Scientist: The target is the HTH-type transcriptional regulator MhqR from Bacillus subtilis: MTEKSLKLFIVLSRAYRSINDHMNKHIHKHGLNPTEFAVLELLYHKGDQPLQQIGDKILLASGSITYVVDKLEQKELLIRKASPTDRRVTFAQITEKGIGLLNDIFPDHAAEIDEMISVLSEEEVEMCTEMLKRVGLNAKQFHNK

The starting antibody Fv, numbered sequentially along its heavy (HC) and light (LC) chains, is: VH: QVQLQESGPGLVKPSETLSLTCTVSGFSISNYNLHWVRQAPGKGLEWLGVIRPAGITKYNTPFTSRLTISVDTSKNQFSLKLSSVTAADTAVYYCARLDLLYFDHWGQGTLVTVSS VL: EIVLTQSPDFQSVTPKEKVTITCRASQSVDFFLHWYQQKPDQSPKLLIKHATKLESGIPSRFSGSGSGTDFTLTINSLEAEDAATYYCQQSRRGIVTFGQGTKLEIK

Colleague: All structures and outcomes here are computed predictions about the interface, not measurements.

Scientist: Evaluate lysine in place of HC Arg52, glutamate in place of HC Asp99 and phenylalanine in place of LC Arg93: better binder, worse, or equivalent?

Colleague: Predicted equivalent to the start, which has no reliable pose and remains the template. HC Lys52 hydrogen-bonds to target Ser118 and LC Phe93 rests against target Glu122 and Val125, but HC Glu99 sits near target Glu112, possibly repelling it.

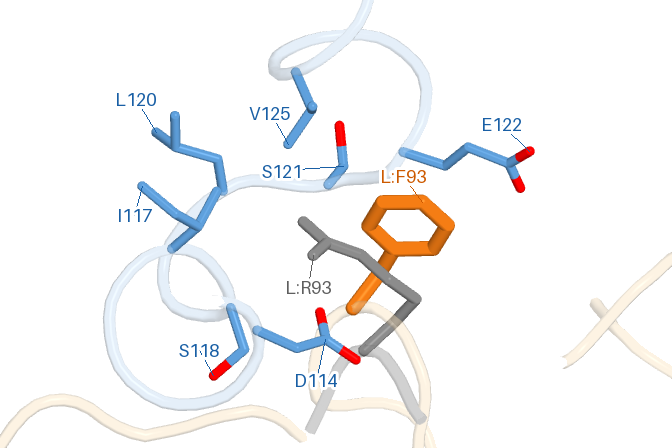
Phenylalanine (orange) in place of LC Arg93 (gray), with target Asp114, Glu122 and Val125 (blue). Dashes in these pictures mark polar contacts in a single prediction; the text counts only contacts that most of the models share.

Scientist: Are asparagine in place of HC Arg52, lysine in place of LC Arg92 and phenylalanine in place of LC Arg93 expected to increase affinity?

Colleague: Yes, an increase is expected, and this candidate becomes the template. LC Phe93 lies against target Glu122, while HC Asn52 and LC Lys92 only graze the target. No substitution can take sole credit.

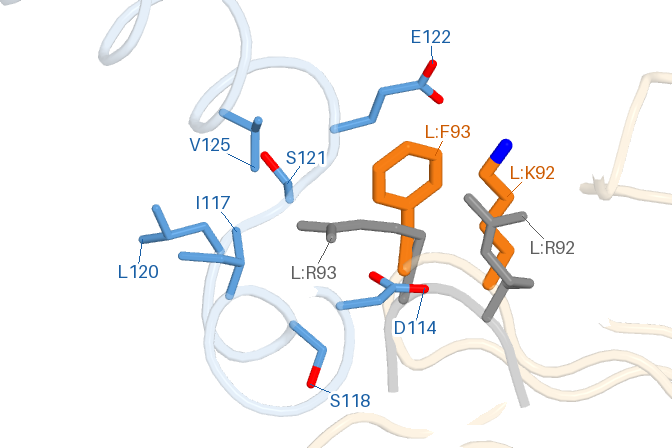
Phenylalanine and lysine in place of LC Arg93 and Arg92, with target Asp114 and Glu122.

Scientist: LC Phe31 contacts target Pro107. Does tryptophan in its place help or hurt?

Colleague: Neither, by prediction, so the template stays. Tryptophan finds no stable contact, suggesting that this position's packing is dispensable.

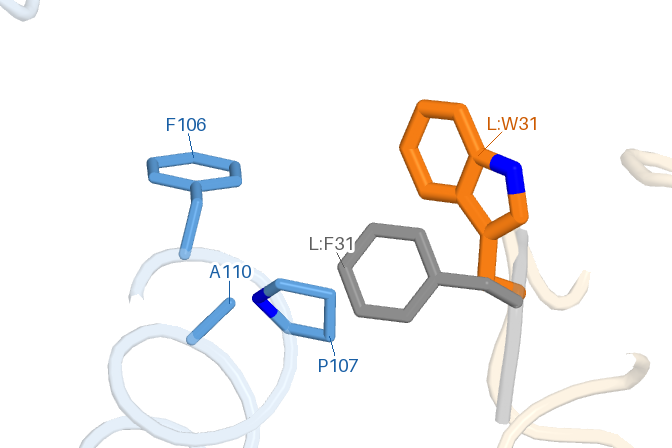
Tryptophan in place of LC Phe31, with target Phe106, Pro107 and Ala110.

Scientist: LC His50 touches target Pro107 and hydrogen-bonds to Asp108. Should I expect leucine in its place to leave binding intact, or change it?

Colleague: Expect a large change for the worse, with no dependable pose. Leucine cannot form that hydrogen bond, which may be the reason.

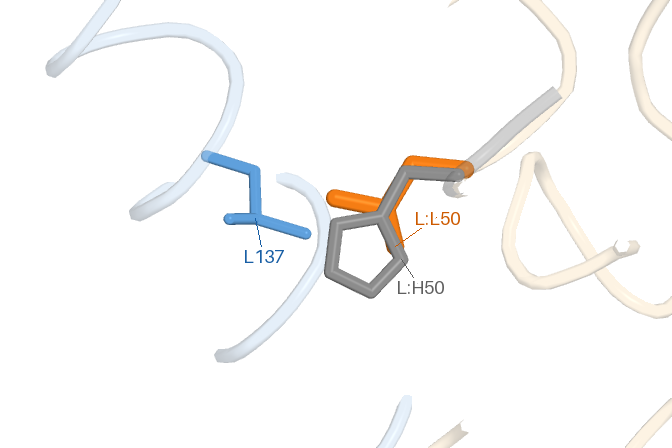
Leucine in place of LC His50, with the old binder overlaid on the new pose and target Leu137 drawn.

Scientist: LC Phe32 contacts target Pro107, Ala110 and Ala111, LC Lys92 grazes target Asp114, and LC Phe93 meets target Glu122. How do you rate leucine in place of Phe32, with arginine in place of both Lys92 and Phe93?

Colleague: A far worse predicted binder, which cannot be placed with confidence. Losing two aromatic rings probably removes useful packing, though the effects cannot be separated.

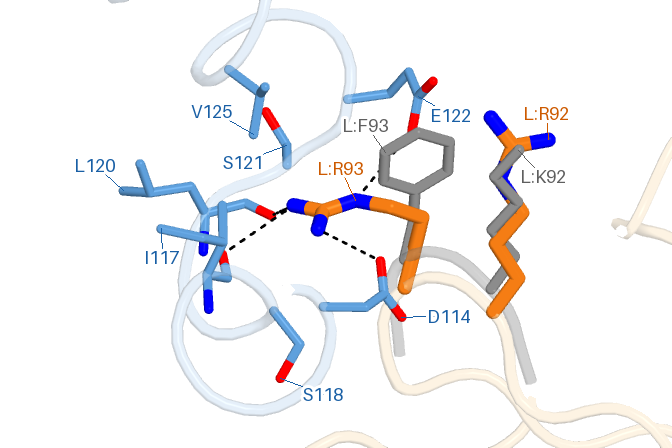
Arginines in place of LC Phe93 and Lys92, with target Asp114, Glu122 and Val125.

Scientist: HC Asn52 just brushes target Val119. Is phenylalanine in its place expected to increase affinity?

Colleague: Yes, a gain is expected, making this the template. The ring lies against target Ser118 and Val119, and HC Lys58 now also meets that valine. Fuller burial of its nonpolar surface likely helps.

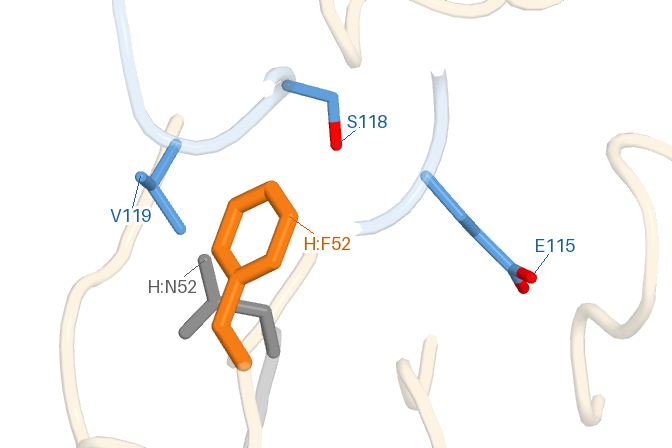
Phenylalanine in place of HC Asn52, with target Glu115, Ser118 and Val119.

Scientist: HC Leu100 contacts target Asp108, Ala111 and Glu112, and its backbone hydrogen-bonds to Glu115. Does arginine in its place help or hurt?

Colleague: Neither, as modelled, so leucine stays. Arginine keeps those contacts and adds a salt bridge to target Asp108, while LC Phe31 loses target Pro107. The cost of stripping water from the charges may cancel the gain.

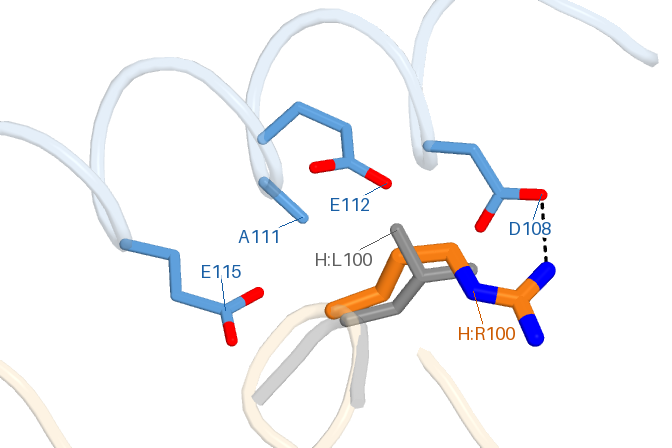
Arginine in place of HC Leu100, with target Asp108, Ala111, Glu112 and Glu115.

Scientist: HC Lys58 hydrogen-bonds to the target backbone at Ser118 and Leu120, HC Leu98 grazes target Glu115, and HC Asp99 sits near target Glu112 and Glu115. Would valine in place of Lys58, arginine in place of Leu98 and isoleucine in place of Asp99 change binding?

Colleague: The predicted change is for the worse. HC Arg98 gains a salt bridge to target Glu115, but the valine and isoleucine hardly reach the target, and HC Leu100 loses target Asp108 and Glu112. The missing hydrogen bonds and packing plausibly outweigh the better charge match.

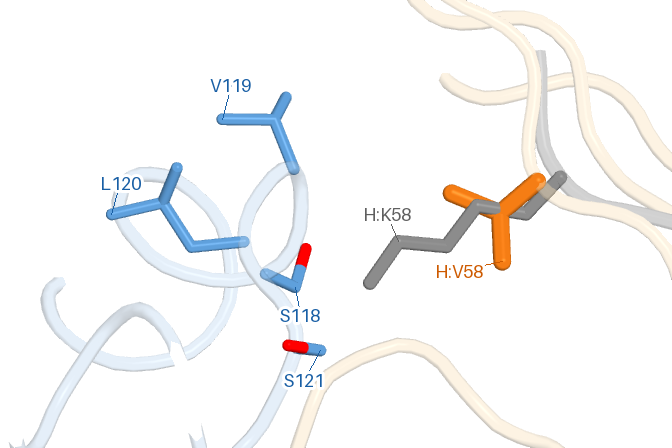
Valine in place of HC Lys58, with target Ser118, Val119 and Leu120.

Scientist: The template keeps those contacts, and LC Phe93 touches target Glu122 and Val125. Evaluate methionine in place of HC Lys58, tyrosine in place of HC Leu98 and tryptophan in place of LC Phe93.

Colleague: A far worse binder by prediction, with no trustworthy pose. Methionine lacks lysine's hydrogen-bond donor and the larger rings may crowd the interface, but the cause is unresolved.

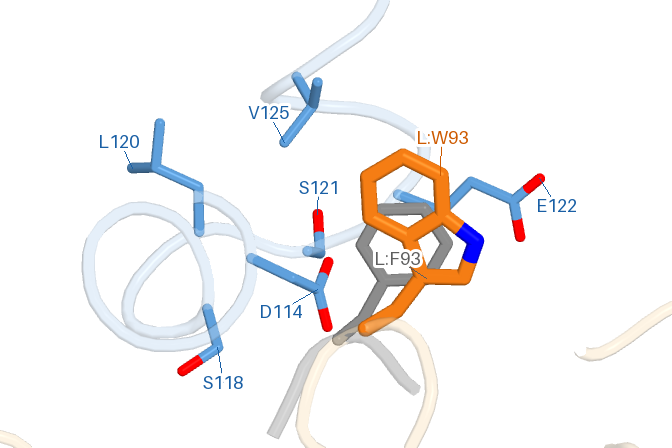
Tryptophan in place of LC Phe93, with target Glu122 and Val125.

Scientist: HC Phe52 covers target Ser118 and Val119, LC His50 engages target Pro107 and Asp108, and LC Lys53 hydrogen-bonds to target Asp104's backbone. Should threonine in place of Phe52, valine in place of His50 and asparagine in place of Lys53 increase affinity?

Colleague: No; a large decrease is expected, and the placement becomes uncertain. Losing LC His50 could suffice, given the earlier leucine result, though all three may contribute.

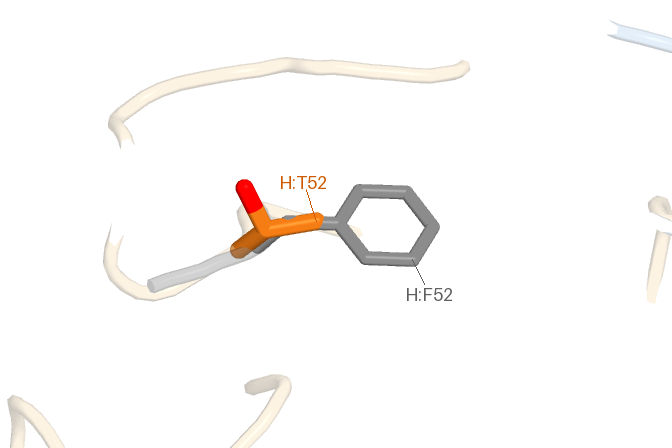
Threonine in place of HC Phe52, with the old binder overlaid on the new pose and no target residue near enough to draw.

Scientist: HC Phe52 covers target Val119, while HC Asp99 and Leu100 face target Glu112 and Glu115. Do arginine in place of Phe52, asparagine in place of Asp99 and lysine in place of Leu100 help or hurt?

Colleague: Neither, in the prediction, so the template holds. HC Lys100 forms a salt bridge with target Asp108 and HC Arg52 hydrogen-bonds to target Ser118's backbone, but HC Lys58 loses target Val119 and Leu120. Gains and losses may balance.

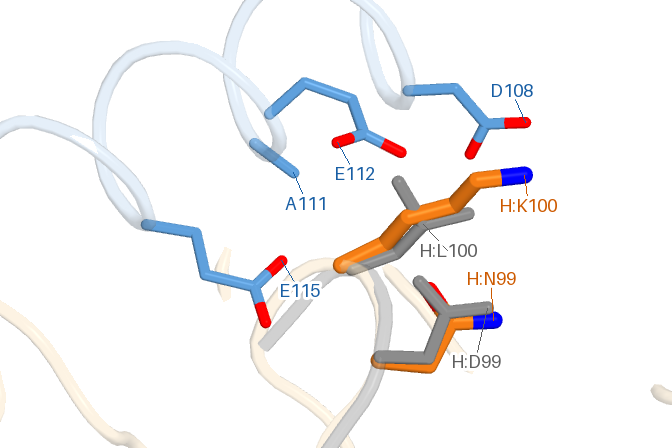
Lysine and asparagine in place of HC Leu100 and Asp99, with target Asp108, Glu112 and Glu115.

Scientist: HC Phe52, HC Leu100 and LC Phe93 sit against target Val119, Ala111 and Val125 respectively, among others. Would leucine in place of Phe52, tyrosine in place of Leu100 and asparagine in place of Phe93 leave binding intact?

Colleague: Predicted binding changes greatly for the worse, and no convincing pose emerges. Removing both phenylalanines may cost packing, or tyrosine may fit poorly.

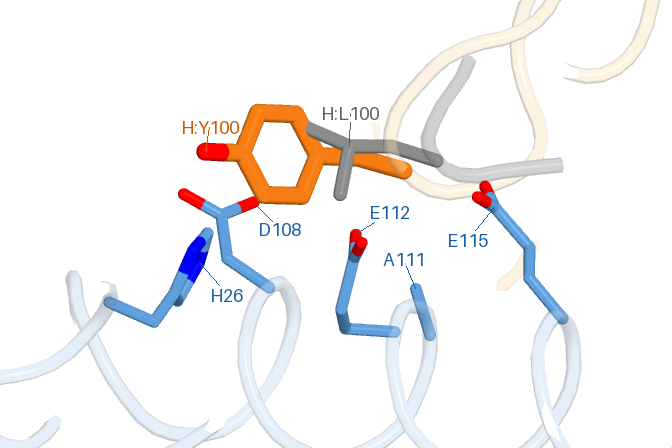
Tyrosine in place of HC Leu100, with target His26, Asp108 and Glu112.

Scientist: LC Phe32 rests on target Ala110 and Ala111. With valine in its place, is the binder better, worse, or equivalent?

Colleague: Slightly worse, as computed. Valine only skims target Asp114 and seems too short to cover the alanines. New packing by LC Phe31, His50 and Lys53 may soften the loss.

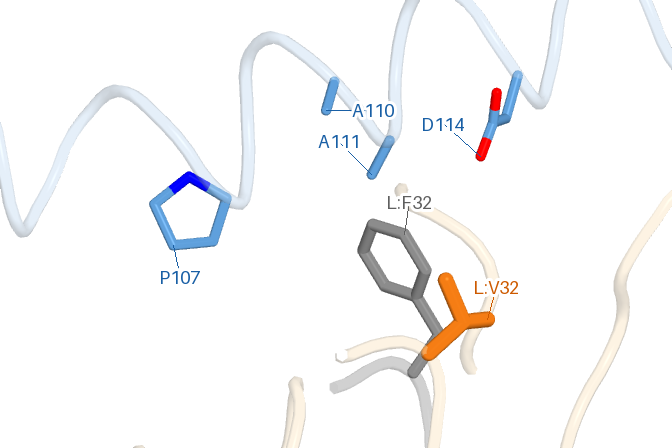
Valine in place of LC Phe32, with target Ala110, Ala111 and Asp114.

Scientist: HC Leu100 still contacts target Asp108, Ala111, Glu112 and Glu115. Is lysine in its place, alone, expected to increase affinity?

Colleague: Yes, an increase is expected, and it joins the template. Lysine gives up target Ala111, keeps the other contacts and forms a salt bridge with Glu112. Charge alone seems insufficient, since arginine brought no gain. The partner may matter: both earlier candidates with a positive residue here paired it with target Asp108.

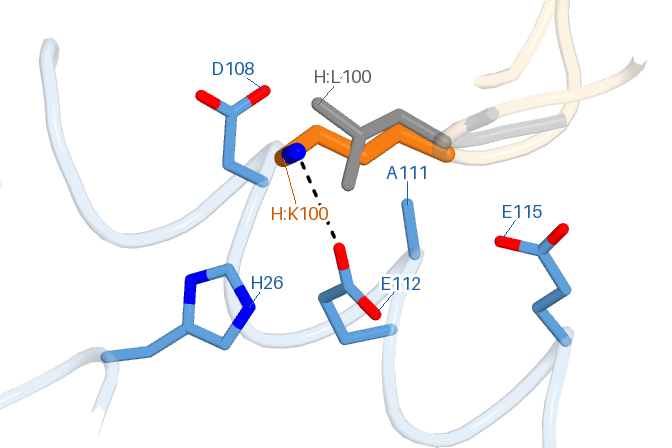
Lysine in place of HC Leu100, with target Asp108, Glu112 and Glu115.

Scientist: Which design is best overall?

Colleague: That candidate, carrying HC Phe52 and Lys100 with LC Lys92 and Phe93. It is predicted to bind far better than the start, with moderate confidence in its interface: VH: QVQLQESGPGLVKPSETLSLTCTVSGFSISNYNLHWVRQAPGKGLEWLGVIFPAGITKYNTPFTSRLTISVDTSKNQFSLKLSSVTAADTAVYYCARLDKLYFDHWGQGTLVTVSS VL: EIVLTQSPDFQSVTPKEKVTITCRASQSVDFFLHWYQQKPDQSPKLLIKHATKLESGIPSRFSGSGSGTDFTLTINSLEAEDAATYYCQQSKFGIVTFGQGTKLEIK

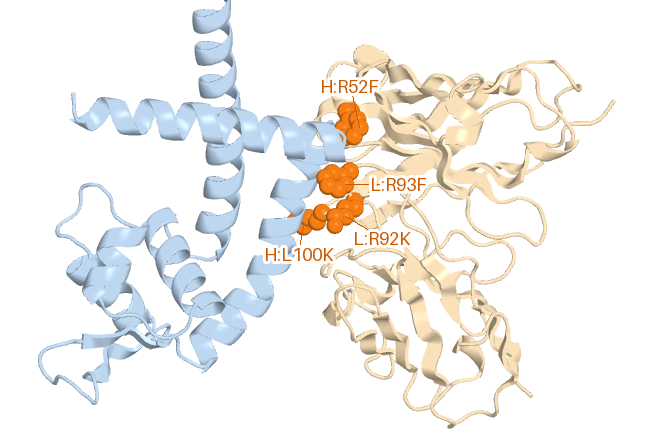
The final complex, with the target pale blue, the binder pale orange and side chains changed from the start as orange spheres.

Scientist: What does this target want from a binder?

Colleague: The predictions favor phenylalanine at HC 52 over target Ser118 and Val119, at LC 32 over target Ala110 and Ala111, and, though never tested alone, at LC 93 against target Glu122 and Val125. Along the target's acidic helix, they favor HC Lys100 paired with Glu112, beside HC Leu101 packing against target Ala111, Asp114 and Glu115. They also favor keeping the hydrogen bonds from LC His50 to target Asp108 and, less certainly, from HC Lys58 to the target backbone. They argue against making those donors nonpolar, removing several interface rings together, or assuming that any added salt bridge will help.